Side-chain replacements in a minibinder against a sigma-70 region 4 protein

Target sequence: MNGNHNELEAFRKNPNHVVSGIYQTCRPKFIGWGKDATRISVHDLADIFQNAVIIMVLNLESGRLSELIGTLCTYLFGIGKNLVQAFRRKQGRIGLPGDEAFPLTRETDAGIEDAMITAETDAQLWSKVDALGEPGRSLIILTYKEGLNSQEIAEVMGYSSPEVVRQLRKRCLDKIRKS

Starting binder sequence: MTREEKRRKLKRLAIRNAKRYRRYARKHGLDSEEFYRMFAILLEILIDALRKGLDEAIAILEAL

Here is the predicted structure of the unmutated complex.
């Protein structure tokens, strides 16, 4: 949390330095987690982590994520966990209860959504969500804590279509980024 | 192609090129520092191309 804005600025100024730090500290944590949480080999976990770094760079530079709510490592864990689940789907299912109950998010939404998920215990982030007021606060909570899709949110909150929900949610995330 | 389709293609190309770099590093026994430097160069090229636009980034990665 402390230094989140500094990490993004540091990446823009000197990506090589930031990547070196990521490989020194974040990569061992990710591989260690993956070894404990999955049956995926260290070789494949390392490949997954490198792919997560590429996706992070694409999201940061193509404008998909212009503000970092958590740390870069927290953000990379979100991407890496999604890639782990995609890897497991290609290998076929392993009958592990609980893992099957939470399908992965879509690739194109990994950036901001993963940051919201990984930062959900962050008091500063949730203070910004509270400051949105209604309906923005409820929209974010239903999306990221309750896991409702846009159609479900439209039904619960009384909107005419899921497209309206998607537009309002984008505005809410933009406000959180700016604040 | 739409902007989102271009973005997905760029992701696939970037991952494919990174896989070639991983294979190269393993084949030639590069240590962690050598590998990191190669990967950092790829990222720098990708970042520079992205700042020019998605079409340019795709073209550069297709040529690699």
């Amino acid at each position: 949390m402390n230094g989140n804005h500094n990490e993004l600025e540091a990446f823009r100024k000197n990506p090589n330095h930031v990547v070196s730090g990521i490989y020194q500290t974040c990569r061992p944590k990710f591989i260690g987690w993956g070894k404990d949480a999955t049956r995926i080999s260290v070789h494949d976990l390392a490949d997954i982590f490198q792919n997560a770094v590429i996706i992070m760079v694409l999201n940061l530079e193509s404008g998909r994520l212009s503000e970092l709510i958590g740390t870069l490592c927290t953000y990379l864990f979100g991407i890496g966990k999604n890639l782990v689940q995609a890897f497991r789907r290609k290998q076929g299912r392993i009958g592990l209860p609980g893992d099957e109950a939470f399908p992965l998010t879509r690739e194109t939404d990994a950036g901001i959504e993963d940051a919201m998920i990984t930062a959900e215990t962050d008091a500063q982030l949730w203070s910004k969500v509270d400051a949105l007021g209604e309906p923005g606060r409820s929209l974010i909570i239903l999306t990221y804590k309750e896991g409702l899709n846009s159609q479900e949110i439209a039904e619960v909150m009384g909107y005419s279509s899921p497209e309206v929900v998607r537009q309002l949610r984008k505005r809410c995330l933009d406000k959180i980024r700016k604040s | 192609m739409t902007r989102e389709e271009k973005r997905r293609k760029l992701k696939r190309l970037a991952i494919r090129n990174a896989k070639r770099y991983r294979r190269y590093a393993r084949k030639h026994g590069l240590d962690s520092e050598e590998f990191y430097r190669m990967f950092a160069i790829l990222l720098e090229i990708l970042i520079d191309a992205l700042r020019k636009g998605l079409d340019e980034a795709i073209a550069i990665l297709e040529a690699l």

The target was an RNA polymerase sigma-70 region 4 domain-containing protein from Bacteroidota. Two helices of the 64-residue binder lay across a mostly helical site, where target Val19, Val53, Ile54, Ile55, Val57 and Leu58 formed a nonpolar patch bordered by Asp47, Gln50, Asn51, Glu61 and Arg64. All structures and binding effects here came from computation, not measurement. Each trial modified the template, meaning the best design up to that point.

1. F39L and R51F replaced binder Phe39, which touched target Tyr23, Gln50, Val53 and Ile54, and Arg51, which formed a salt bridge with target Glu61. Predicted binding was far weaker, and the template stood. The variant could not be placed reliably; reduced packing, the missing charge or both may have been responsible.

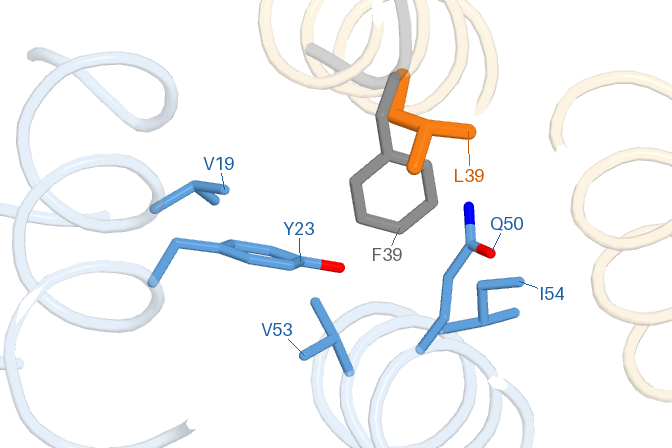
F39L overlaid on the template near target Tyr23, Gln50 and Ile54, with the old side chain gray, the new one orange and target residues blue. In every panel, a dashed line is a polar contact in that particular model; the text counts only contacts that most of the models share.

2. R7L and I15F changed the first helix, where Arg7 hydrogen-bonded to target Ser62 close to Arg64, and Ile15 touched target Asn51. A large predicted gain made this the template. The binder shifted: Leu7 rested on target Ser62, Phe15 covered target Asn51, Ile54 and Ile55, and Leu10 left target Leu58. Relief of arginine–arginine repulsion and broader aromatic packing were both plausible causes.

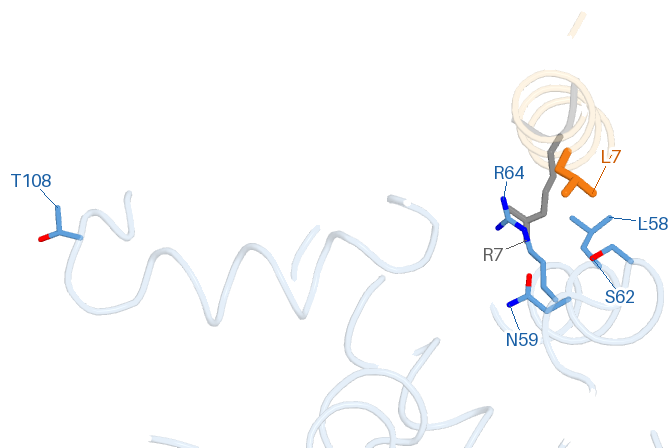
R7L beside target Leu58, Ser62 and Arg64.

3. L7Y and I47D replaced Leu7, against target Ser62, and Ile47, against target Pro15, Val57 and Glu61. The modelled interaction got much weaker, and both were dropped. No dependable bound arrangement emerged. An aspartate among nonpolar groups and beside a glutamate was probably costly, though the tyrosine may have contributed.

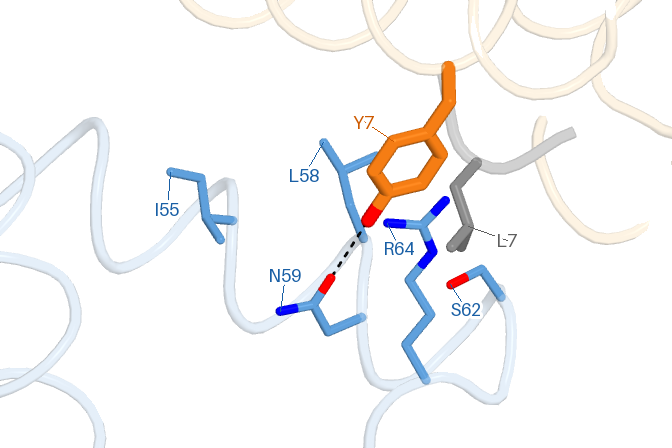
L7Y near target Leu58, Ser62 and Arg64.

4. E44I replaced a glutamate that only grazed target Asn16. The result was a predicted loss, so Glu44 stayed. Ile44 made fuller contact with that asparagine, and the binder shifted. The added contact did not explain the loss; this edge position may prefer a polar side chain.

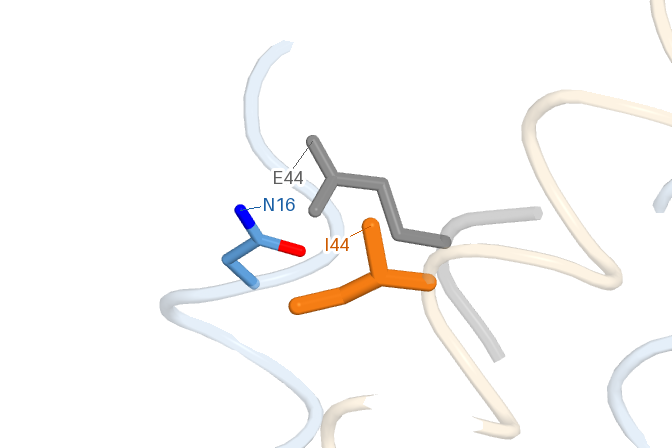
E44I next to target Asn16.

5. L43Y and R51Y put tyrosines in place of Leu43, which lay on target Val19 and Val53, and Arg51, which bonded to target Glu61 and the Arg12 backbone. Predicted binding was much weaker, and neither was kept. With no trustworthy placement to inspect, crowding at position 43 and loss of the salt bridge remained conjectures.

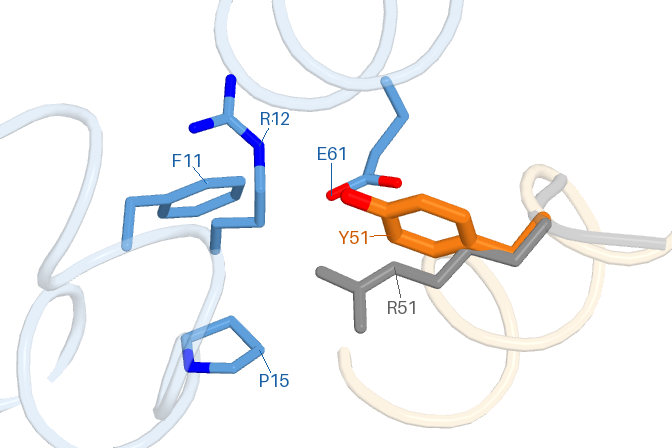
R51Y overlaid on the template near target Arg12, Pro15 and Glu61.

6. E4M and K11Q replaced Glu4, salt-bridged to target Arg64, and Lys11, which lay across target Ile55 and Leu58. The modelled interaction got stronger, and the variant became the template. Met4 leaned on target Arg64, while Gln11 kept the lysine's partners. A neutral residue may have suited that nonpolar surface better, or methionine packing may have outweighed the salt bridge.

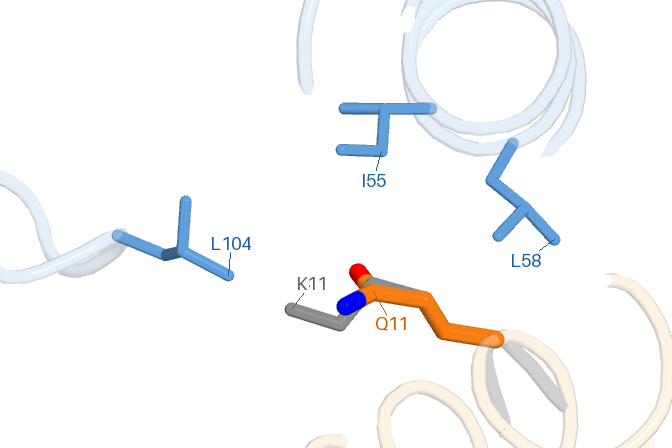
K11Q beside target Ile55 and Leu58.

7. R51Y alone replaced the arginine linked to target Glu61 and the Arg12 backbone. It gave a large predicted loss and was discarded. Tyr51 merely brushed target Arg12. Elsewhere, binder Arg22 and Tyr36 lost hydrogen bonds to target Asn51 and Ser20, although contacts appeared at target Pro15 and Asn16. The arginine's charge and reach probably anchored this end of the helix.

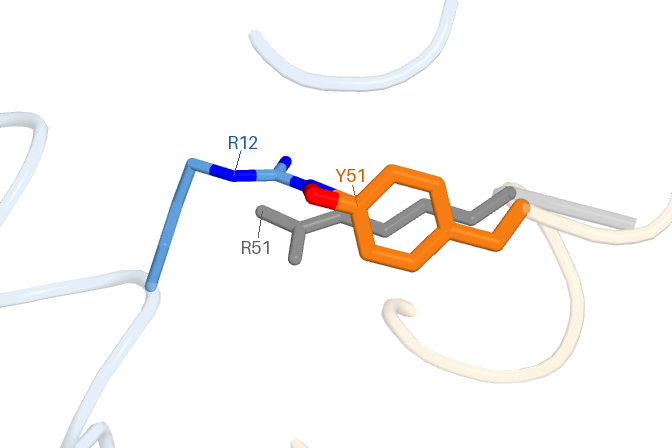
R51Y near target Arg12, with the template overlaid on the variant.

8. A14I and A18E enlarged Ala14, which sat against target Ile54, and Ala18, which skimmed target Gln50 and Ile54. Predicted binding became far weaker, so both alanines stayed. The variant found no convincing position on the target. There may have been too little room for larger residues, and target Asp47 could have repelled the glutamate.

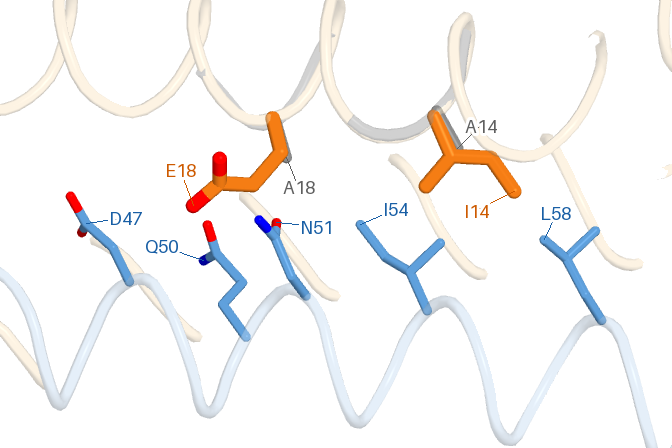
A14I and A18E overlaid on the template near target Asp47, Gln50 and Ile54.

9. A14R and R51Q replaced the alanine on target Ile54 and the arginine paired with target Glu61. The predicted loss was large, leaving the template unchanged. New contacts could not be assigned reliably. Arginine may have overfilled position 14, and neutral glutamine could not supply a salt bridge.

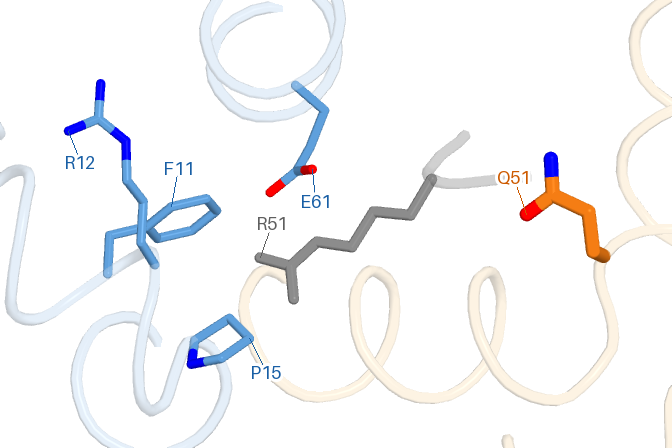
R51Q overlaid on the template near target Arg12 and Glu61.

10. Y36F and E44S altered Tyr36, which touched target Ser20 and Tyr23 and hydrogen-bonded to the Ser20 backbone, and Glu44, at the fringe of target Asn16. Predicted binding was about the same, and the template was retained. Phe36 lost the hydrogen bond but kept the packing and added target Val19; Ser44 hydrogen-bonded to target Asn16. Either both replacements mattered little or their effects cancelled.

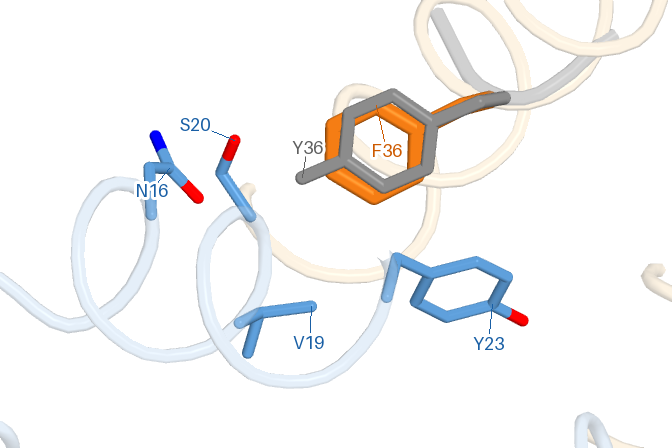
Y36F beside target Val19, Ser20 and Tyr23.

11. A14G and F39M replaced Ala14, on target Ile54, and Phe39, among target Tyr23, Gln50, Val53 and Ile54. The modelled interaction got weaker, and the pair was set aside. Gly14 scarcely reached target Ile54, and Met39 kept only target Gln50. The binder shifted, gaining some contacts elsewhere but losing others, including Arg22's hold on target Gln50. Thinner central packing or glycine's poor helix propensity could account for the loss.

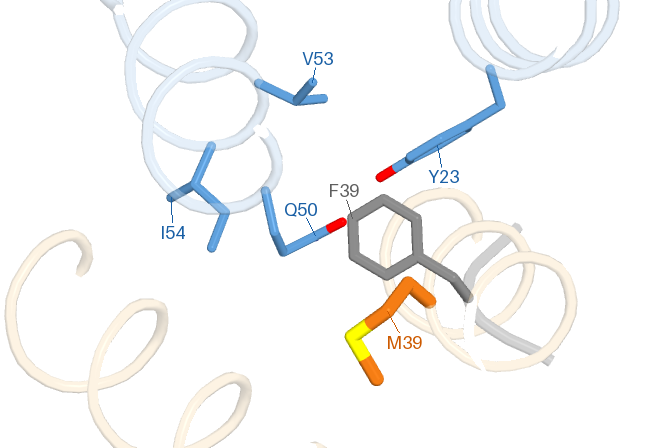
F39M among target Tyr23, Gln50, Val53 and Ile54.

12. M4Q and L46V replaced Met4, against target Arg64, and Leu46, against target Val57 and Leu58. A large predicted loss followed, and neither was adopted. Gln4 hydrogen-bonded to target Arg64, but Val46 hardly reached target Leu58, and Ala14 left target Ile54 as the binder moved. Valine may have been too short, though its effect was not isolated.

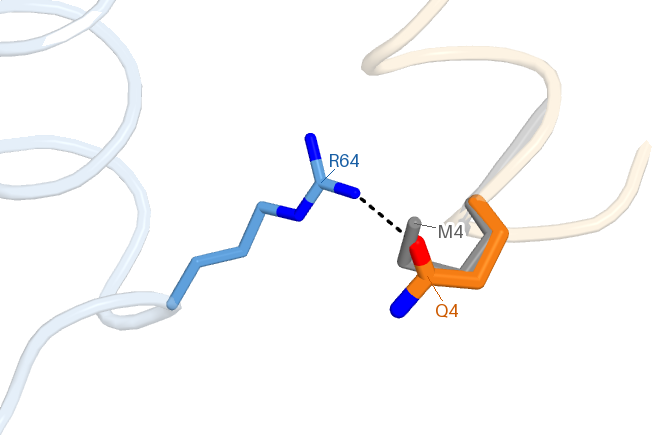
M4Q beside target Arg64, with the template overlaid on the variant.

13. L43I exchanged the leucine on target Val19 and Val53 for its isomer. Predicted binding was stronger, and this became the template. Ile43 kept target Val19 and traded Val53 for Val57. Since size and hydrophobicity hardly changed, branching nearer the backbone probably fitted these valines better.

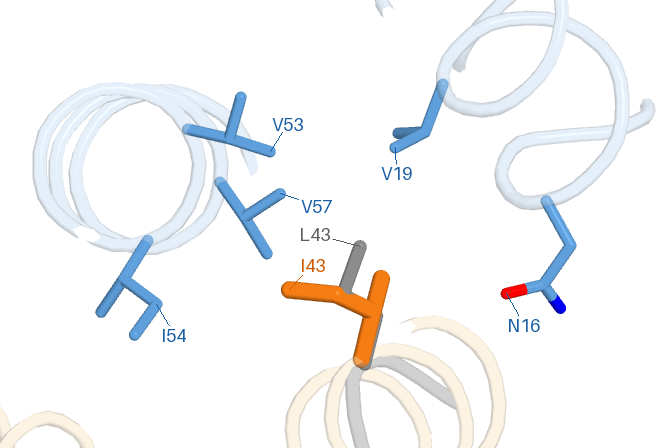
L43I near target Val19, Val53 and Val57, with the template overlaid on the variant.

14. L46Q replaced the leucine resting on target Val57. It brought a predicted loss, so Leu46 stayed. Gln46 kept that contact and hydrogen-bonded to the target Ile54 backbone, while binder Ile43 slipped from target Val57 back to Val53. The new bond probably did not repay the cost of burying an amide in a nonpolar patch.

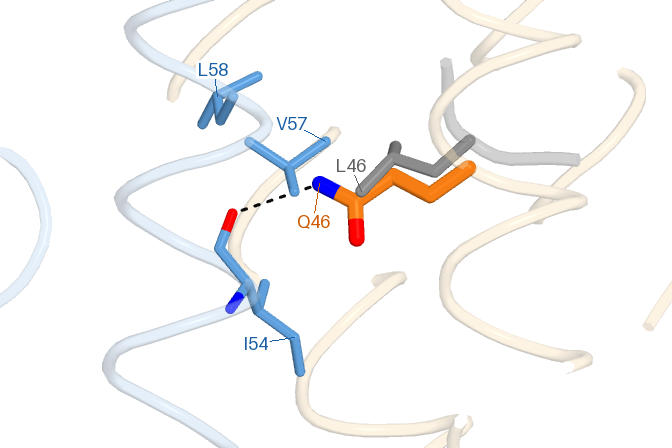
L46Q beside target Ile54, Val57 and Leu58.

15. R8M and Q11F replaced Arg8, which had no consistent target partner, and Gln11, on target Ile55 and Leu58. The modelled interaction got far weaker, and the template stood. Met8 reached target Ile117 and Phe11 added target Met116, while Met4 left target Arg64. These contacts did not readily explain so large a loss.

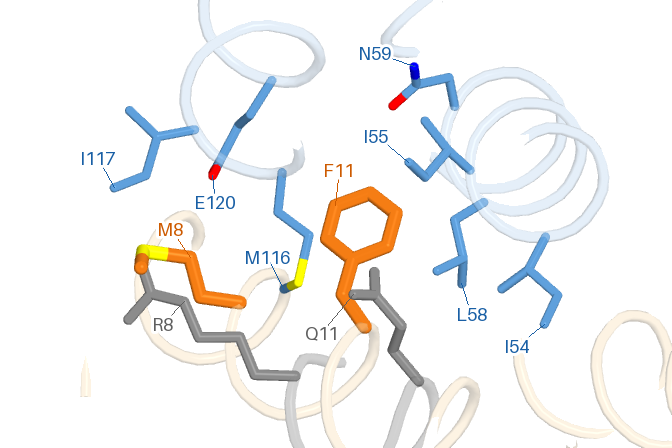
R8M and Q11F near target Ile55, Leu58, Met116 and Ile117.

16. M4H and F15Y replaced Met4, on target Arg64, and Phe15, across target Asn51, Ile54 and Ile55. Predicted binding was much weaker, and both were rejected. His4 hydrogen-bonded to target Arg64, Tyr15 lost target Ile54, and Ile47 gained target Phe11. The hydroxyl may have drawn the ring off the patch, but losing methionine could also have mattered.

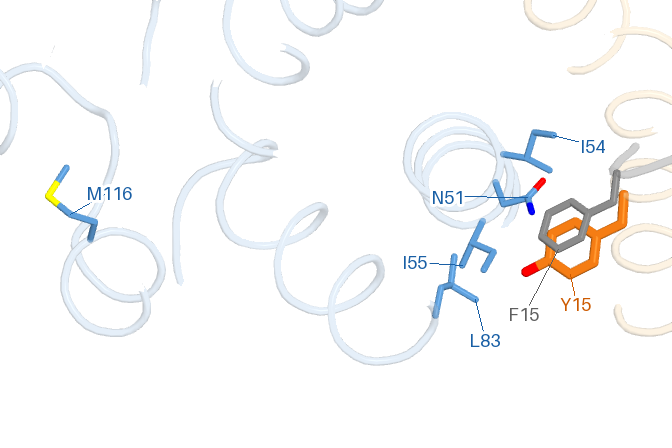
F15Y beside target Asn51, Ile54 and Ile55.

The best design came from trial 13 and carried E4M, R7L, K11Q, I15F and L43I. Its predicted binding was far stronger than that of the starting binder.

Final binder sequence: MTRMEKLRKLQRLAFRNAKRYRRYARKHGLDSEEFYRMFAILIEILIDALRKGLDEAIAILEAL

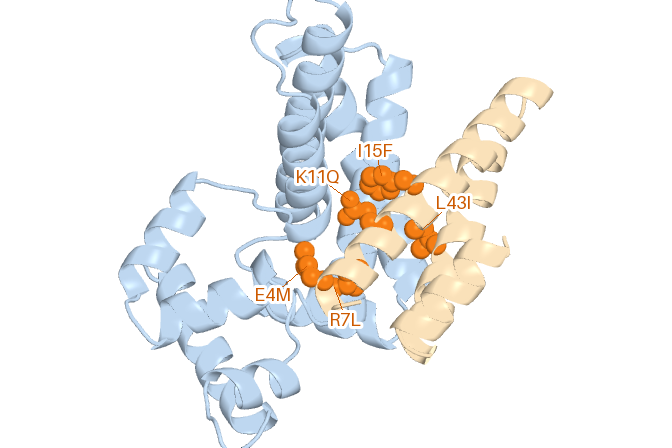
The final complex, with the target pale blue, the binder pale orange and side chains that differ from the start as orange spheres.

Overall, the predictions favored a closely fitted nonpolar center: binder Phe15 and Phe39 around target Ile54, and aliphatic Ile43, Leu46, Ile47 and Leu50 along target Val57 and Leu58. Alanine appeared to suit binder positions 14 and 18. At the rim, the favored design paired binder Arg51 with target Glu61 and kept Arg22 and Arg26, which were never varied, on target Asp47. Uncharged binder Met4 and Leu7 were favored near target Arg64, as was Gln11 over target Ile55 and Leu58, though these positions were only changed in pairs. Positions 36 and 44 tolerated phenylalanine and serine together.

Single replacements argued against tyrosine at binder position 51, glutamine at 46 and isoleucine at 44. Less directly, paired ones argued against bulk at 14, 18 or 43, smaller residues at 39 or 46, and an acid at 47. The predictions favored matching shape and charge over simply adding contacts or hydrogen bonds.